Designing a minibinder against a Shimia FAS1-like dehydratase domain-containing protein

The target is a FAS1-like dehydratase domain-containing protein from an unclassified Shimia, and the sequence may represent just one of its domains.

Target sequence: MGIFDRTTKGQVTPAIEVTLERGALQFFAETIGETDPIYLNPKAAQAAGHPDILAPATYAVVVGTLADQQARRAGQPDILARINGDLRVLLHGTESYTYHGPMYANDTVQVENEITDFTDAKGGALEIAHITTRILHPTRGLLVEASRSLIHRLPEEDSP

Starting binder sequence: SNYEYDKPGLYLPQENGDFVRIFAKVDFEDEELVDPVDTILAILQALYDAGELTLEQVKEKLDKRGIEYEVREN

The two are predicted to dock like this:
Amino acid sequence: MGIFDRTTKGQVTPAIEVTLERGALQFFAETIGETDPIYLNPKAAQAAGHPDILAPATYAVVVGTLADQQARRAGQPDILARINGDLRVLLHGTESYTYHGPMYANDTVQVENEITDFTDAKGGALEIAHITTRILHPTRGLLVEASRSLIHRLPEEDSP
Amino acid sequence: SNYEYDKPGLYLPQENGDFVRIFAKVDFEDEELVDPVDTILAILQALYDAGELTLEQVKEKLDKRGIEYEVREN
Repeated sequence: MGIFDRTTKGQVTPAIEVTLERGALQFFAETIGETDPIYLNPKAAQAAGHPDILAPATYAVVVGTLADQQARRAGQPDILARINGDLRVLLHGTESYTYHGPMYANDTVQVENEITDFTDAKGGALEIAHITTRILHPTRGLLVEASRSLIHRLPEEDSP
Repeated sequence: SNYEYDKPGLYLPQENGDFVRIFAKVDFEDEELVDPVDTILAILQALYDAGELTLEQVKEKLDKRGIEYEVREN
């Protein structure tokens, strides 16, 4: 018997606004070892034809995390609370990204999460929640879809 | 309660089935201090979850930025 609330399949969370802060993007790029100036220096990014420094593609995960943090600070359930996730047995699974357009410093975007599916693996020892995060810009539309999985590692005796 | 929702922090699952919580020492009522710390924590959380940082590297990044924190094991 699983821990995830599978009745949440198909739900889409309310959109949350997130602003991509330049200092945060610079920190992220430095931390992952990105050295291309378009991610670090606004003048270099502008010379390359961008309005500001470019967010690395994987920053989409940070945008989703910030949306969850804002929900929690506002007293709303984050994605993990909605699906009844248990941090004590939770692992992060695979992530995949579909990029439709770039994100830049000073963009303000809307973040939605869809709970797309729940599956089982390893003979029921793992239960998997599948989540798609969509990042939408007010004038440039859908910029990123990020699909990820959250996994509970279940004990054998954890049955009703 | 399984975790605290009202404090800026990290939730770092360990391979042994435990998890570590790291809480930044910031007053939630001071929005000028919480927002920048929350952003750093979100980045560290995402990179930890992706396997790009270890627990010790997360602590190192917090130390380098002067963010005081406490660690709790659950």

Every structure and outcome here is a computed prediction of the interface, and none comes from the laboratory.

The first mutant carries Ile40Thr, in the binder's first helix, and predicted binding is essentially unchanged. Isoleucine and threonine both rest against the target's Phe27, so the smaller, more polar side chain appears sufficient for this contact. The starting design remains the template, the best design so far and the one each new mutant is made from and compared with.

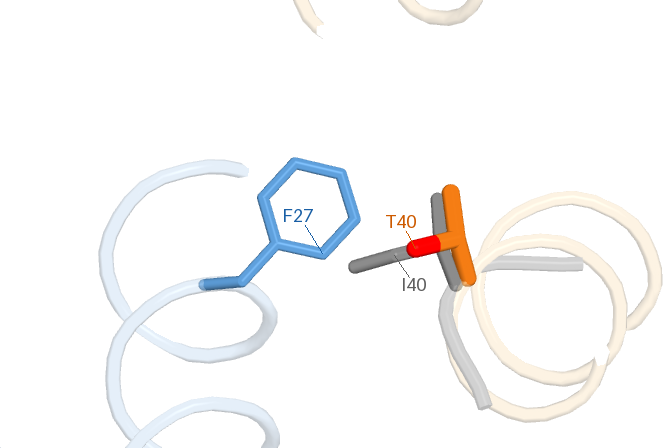
Ile40Thr beside the target's Phe27, with the old side chain in gray, the new one in orange and target residues in blue. Here and below, any dashes link polar atoms that lie close in one sampled model; the discussion ignores those that don't recur across predictions.

Thr39Asn, one position earlier in the helix, is predicted to boost binding. Asparagine keeps threonine's contact with the target's Ala24, and the binder's Tyr5 now reaches the target's Leu87. A compact, neutral amide may suit this spot, although the local contacts do not show why. This mutant becomes the template.

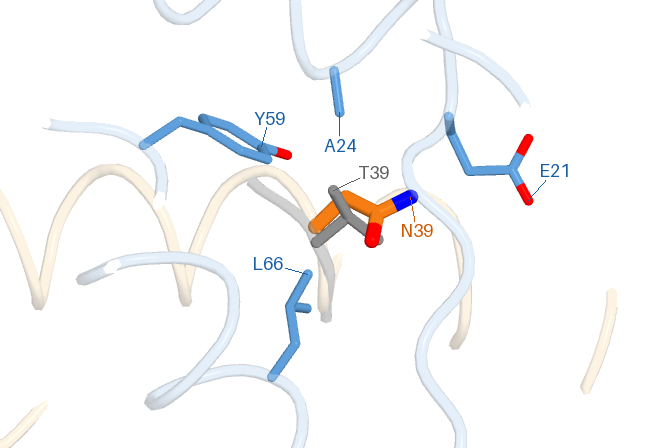
Thr39Asn with target residues Glu21, Ala24, Tyr59 and Leu66.

With Ala42Gly, also in the first helix, the modelled interaction holds steady. Alanine's methyl group lies against the target's Thr65 and Leu66, whereas glycine only grazes that surface. The binder's Gln45 picks up Thr65, perhaps compensating, while its Tyr5 leaves the target's Leu87. The template keeps Ala42.

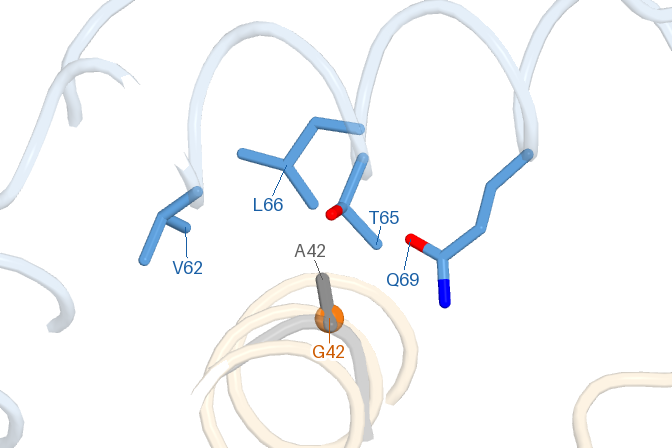
Ala42Gly with target residues Val62, Thr65, Leu66 and Gln69.

Tyr11Val, in the binder's first strand, makes no appreciable difference to predicted binding. Valine still meets the target's Leu87, suggesting that this contact needs no aromatic ring. The binder loses the Tyr5 contact with Leu87, the Ala46 contact with the target's Val61 and the backbone hydrogen bond between its Asp38 and the target's Gln69, with no evident cost. Tyr11 stays.

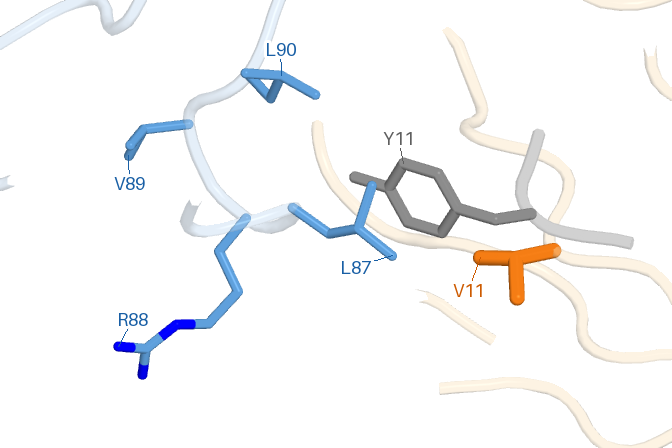
Tyr11Val with target residues Leu87, Arg88, Val89 and Leu90.

Asn39Glu returns to the first helix, and the modelled interaction gets weaker. The longer side chain still touches the target's Ala24 and extends to Leu66 and Glu21, bringing two negative charges close together. Their repulsion plausibly outweighs the added packing. The binder's Ala46 also slips off the target's Val61, and Asn39 is retained.

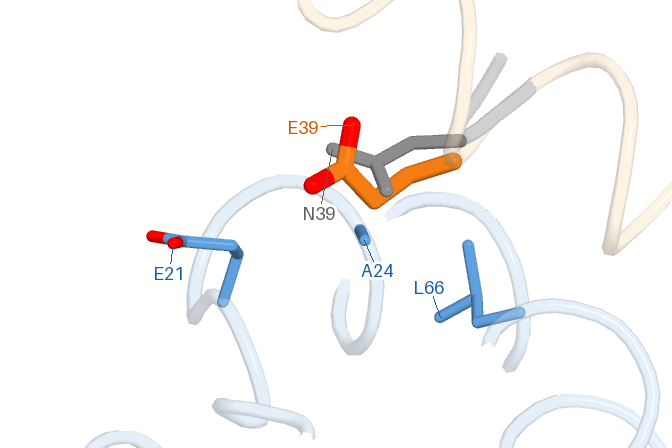
Asn39Glu with target residues Glu21, Ala24 and Leu66.

Tyr5His, in a loop near the binder's amino terminus, leaves predicted binding about where it was. Tyrosine lies against the target's Arg72 and Leu87, but histidine finds no stable partner, and the binder's Tyr3 also lets go of Leu87. These loop contacts seem to contribute little. The template is unchanged.

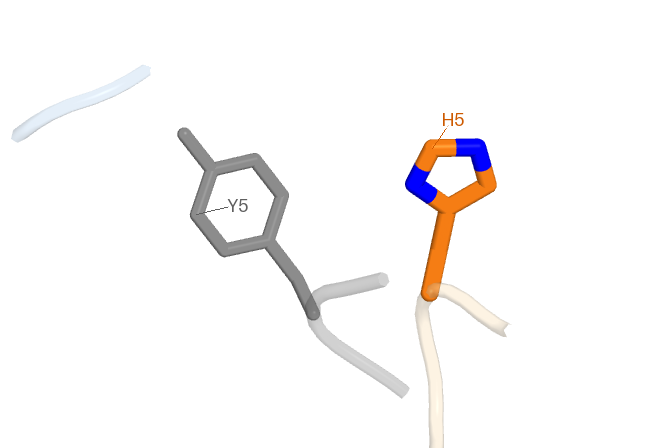
Tyr5His, with the old binder superimposed on the new pose and no target residue near enough to draw.

Pro36Tyr, near the start of the first helix, is predicted to boost binding. Neither residue makes a lasting contact with the target. What appears instead is a salt bridge between the binder's Arg65 and the target's Glu30. Replacing proline frees a constrained backbone and might let the helix settle differently, but any such effect is indirect. Tyr36 joins Asn39 in the template.

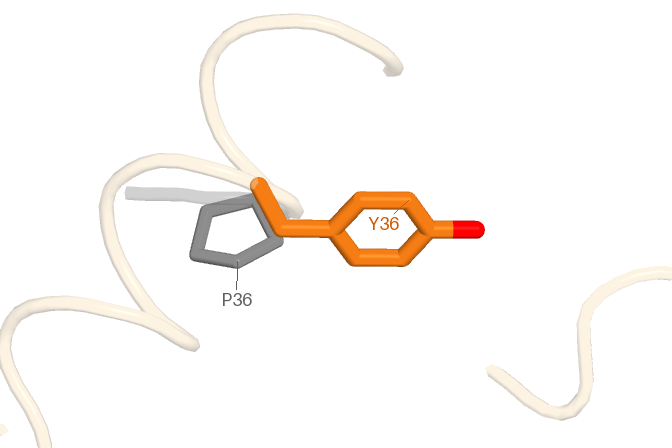
Tyr36 replacing Pro36, with no target residue near enough to draw.

The loop substitution Asn16Asp has no clear effect on the modelled interaction. Neither the amide nor the acid engages the target, so the added charge has no obvious partner to attract or repel. A new contact between the binder's Val34 and the target's Arg73 brings no apparent benefit, and the substitution is dropped.

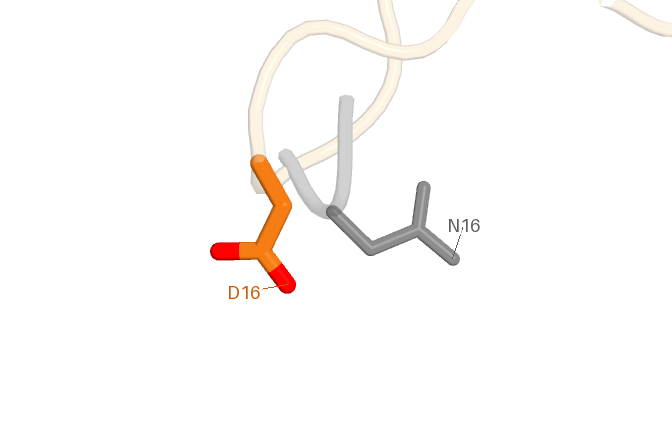
Asn16Asp, with no target residue within drawing range.

Leu44Val, in the first helix, is predicted to diminish binding. Both side chains touch the target's Phe27, but valine is shorter and its branching near the backbone is less favorable in a helix, which may disturb the fit. The binder loses the hydrogen bond from Asp49 to the target's His92 and the salt bridge from Arg65 to the target's Glu30, though its Tyr11 gains a hydrogen bond to the backbone of the target's Leu87. Leu44 stays.

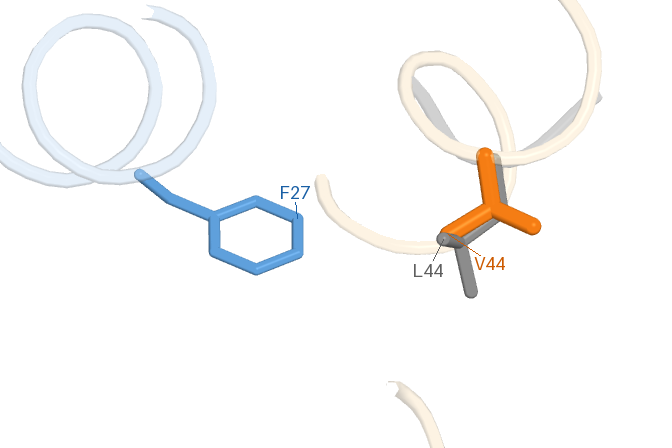
Leu44Val beside the target's Phe27.

Ile40Thr is now made on the template carrying Tyr36 and Asn39, and the modelled interaction gets stronger. As before, threonine takes over isoleucine's contact with the target's Phe27. The salt bridge between the binder's Arg65 and the target's Glu30 disappears, so the contacts do not explain the gain. A substitution that is neutral in one sequence can evidently be favored in another, and Thr40 is carried forward.

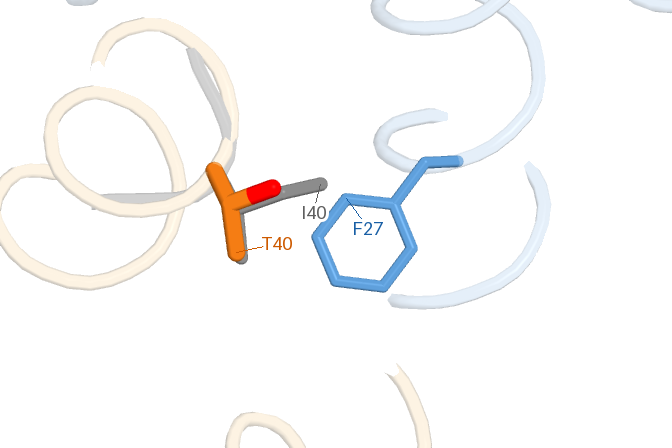
Ile40Thr in the template containing Tyr36 and Asn39, beside the target's Phe27.

With Arg65Tyr, in the binder's second helix, the modelled interaction gets much weaker. Tyrosine still touches the target's Phe27, but the binder's Leu44 no longer does, and its Asp38 loses packing against the target's Gln69. A firmer contact between the binder's Ala46 and the target's Val62 does not compensate. The rigid ring may crowd Phe27 where a flexible arginine fits. Positive charge near the target's Glu30 may also help, even though this template lacks the salt bridge. Arg65 is retained.

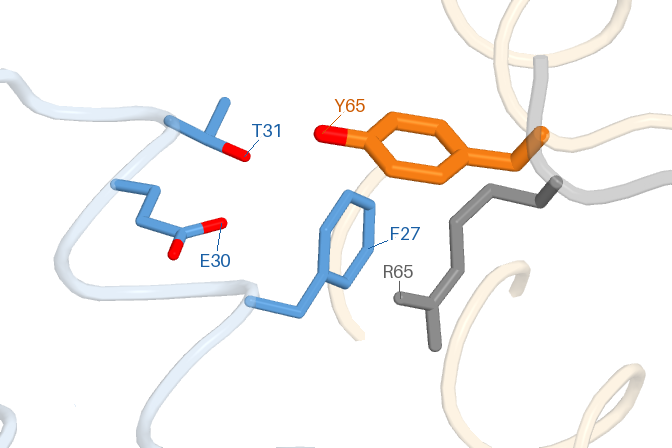
Arg65Tyr with target residues Phe27, Glu30 and Thr31.

Asn39Arg, in the first helix, is predicted to diminish binding. Arginine gives up the target's Ala24 and lies against Glu21 and Leu66. The binder's Tyr5 gains a backbone hydrogen bond to the target's Arg72 and a contact with Leu87, but its Asp38 loses the backbone hydrogen bond to the target's Gln69 and its Leu47 leaves the target's Ile32. Since glutamate and arginine both fare worse than asparagine, repulsion from Glu21 cannot be the whole story. Long, charged side chains of either sign probably fit poorly here, and Asn39 stays.

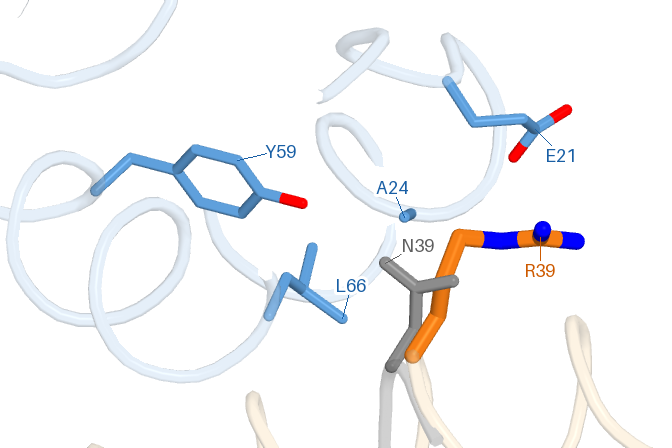
Asn39Arg with target residues Glu21, Ala24, Tyr59 and Leu66.

Pro8Leu, in the loop before the binder's first strand, is predicted to diminish binding sharply. Proline only brushes the target's Arg73, whereas leucine meets the target's Leu90 with the binder in a different pose. Proline may hold the loop in a shape that supports the original arrangement, which would make it important despite its slight contact. The template keeps Pro8.

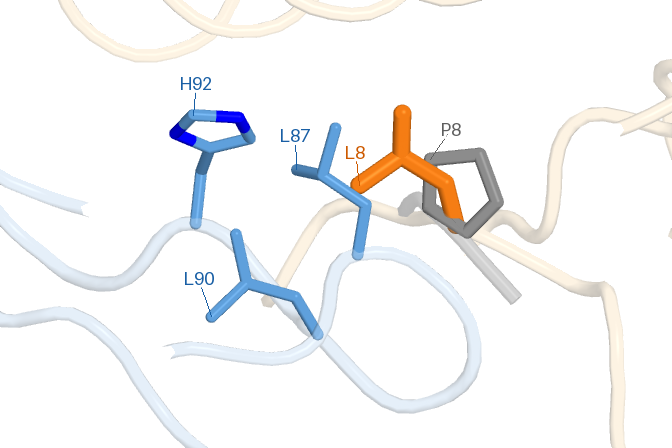
Pro8Leu with target residues Leu87, Leu90 and His92, the old binder superimposed on the new pose.

Ala46Pro falls within the first helix, and the modelled interaction gets stronger. Alanine in this template only skims the target's Val61 and Val62, while proline's ring sits against Val61. The binder's Lys61 also gains the target's Thr31, and its Tyr5 regains the target's Leu87. Proline usually disrupts helices, but here its nonpolar ring, and perhaps a small bend, may improve the fit. This mutant becomes the template.

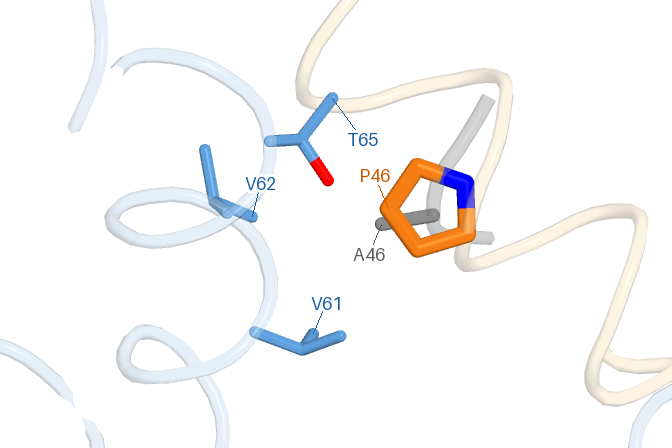
Ala46Pro with target residues Val61, Val62 and Thr65.

Lys61Glu reverses a charge in the second helix and is predicted to diminish binding greatly. Lysine spans the target's Phe27 and Thr31, but glutamate keeps only Phe27. The binder's Asn39, Thr40 and Ile43 lose the target's Ala24, Phe27 and Phe28, respectively. A new salt bridge from the binder's Asp35 to the target's Arg73 and a contact from its Glu52 to the target's Ile32 do not make up for this. The shorter, negative side chain may be unwelcome near the target's Glu30, unsettling the central packing. Lys61 stays.

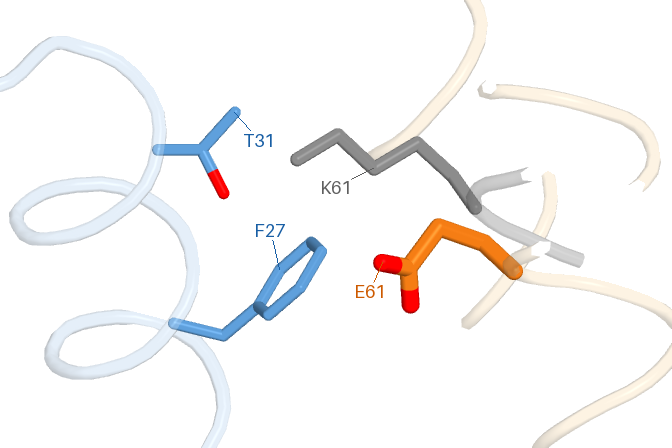
Lys61Glu with target residues Phe27 and Thr31.

With Tyr11Leu, in the first strand, the modelled interaction is much the same. Leucine makes only glancing contact with the target's Leu87, and the binder's Tyr5 loses that residue too. Close packing at Leu87 again looks dispensable, and the template is unchanged.

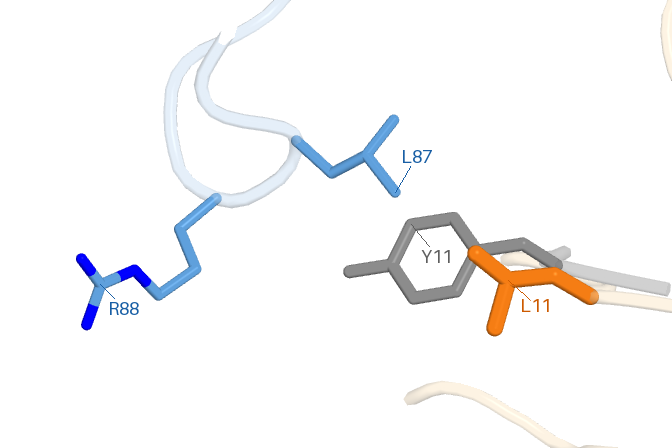
Tyr11Leu with target residues Leu87 and Arg88.

Tyr5Gly removes the loop side chain altogether, and predicted binding hardly moves. Tyrosine in this template touches the target's Leu80 and Leu87 and forms a backbone hydrogen bond to Arg72, none of which glycine preserves. Together with the histidine mutant, this suggests that a residue can look well engaged yet add little. Tyr5 remains.

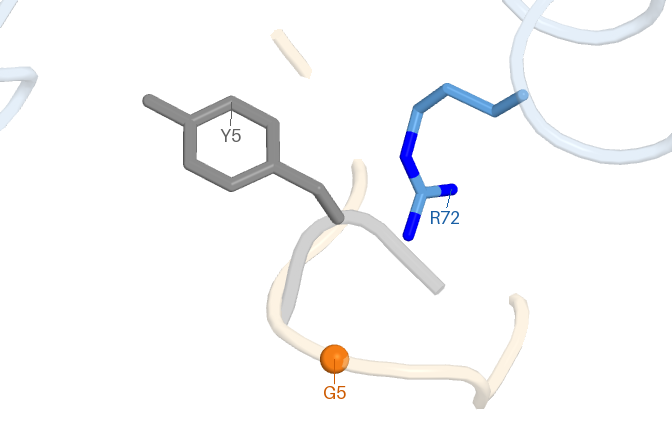
Tyr5Gly near the target's Arg72, with the old binder superimposed on the new pose.

Tyr11Ile, in the first strand, neither boosts nor diminishes predicted binding. Isoleucine maintains the contact with the target's Leu87, while the binder's Tyr5 loses it. Valine, leucine and isoleucine thus all perform about as well as tyrosine, and none is adopted.

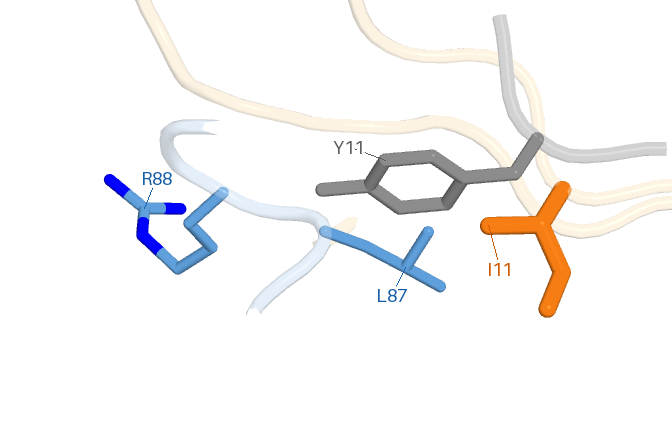
Tyr11Ile with target residues Leu87 and Arg88.

The best design overall combines Pro36Tyr, Thr39Asn, Ile40Thr and Ala46Pro, all in the first helix. It is predicted to bind far better than the starting design, and its interface is modelled with confidence.

Final binder sequence: SNYEYDKPGLYLPQENGDFVRIFAKVDFEDEELVDYVDNTLAILQPLYDAGELTLEQVKEKLDKRGIEYEVREN

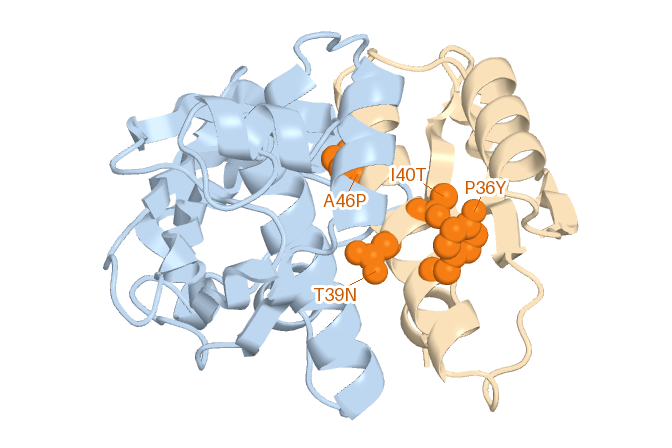
The final complex, with the target in pale blue, the binder in pale orange and side chains that differ from the start as orange spheres.

For this target, the predictions favor a helix that lays nonpolar side chains across the surface around Phe27, Phe28 and Val62. The binder's Ile43 sits at the center, touching those residues along with Ala24 and Tyr59, and its Leu47 and Leu53 extend the coverage toward the target's Thr31. At the margins, the binder's Asp38 pairs with the target's Gln69 and Arg73, and its Asp49 with the target's His92. These roles rest on modelled contacts alone, since none of these binder residues is substituted.

Among the binder positions tested, the predictions favor compact, neutral asparagine at 39 and proline at 46, against the target's Val61. Around the target's Phe27 they favor leucine at 44, the long, flexible, positive side chains of Lys61 and Arg65, and threonine at 40 once Tyr36 and Asn39 are present. Tyr36 and Pro8 appear to help indirectly, while positions 5, 11, 16 and 42 tolerate the replacements tried. The changes to avoid, by these predictions, are a long charged side chain at 39, valine at 44, an acid at 61, tyrosine at 65 and leucine in place of Pro8.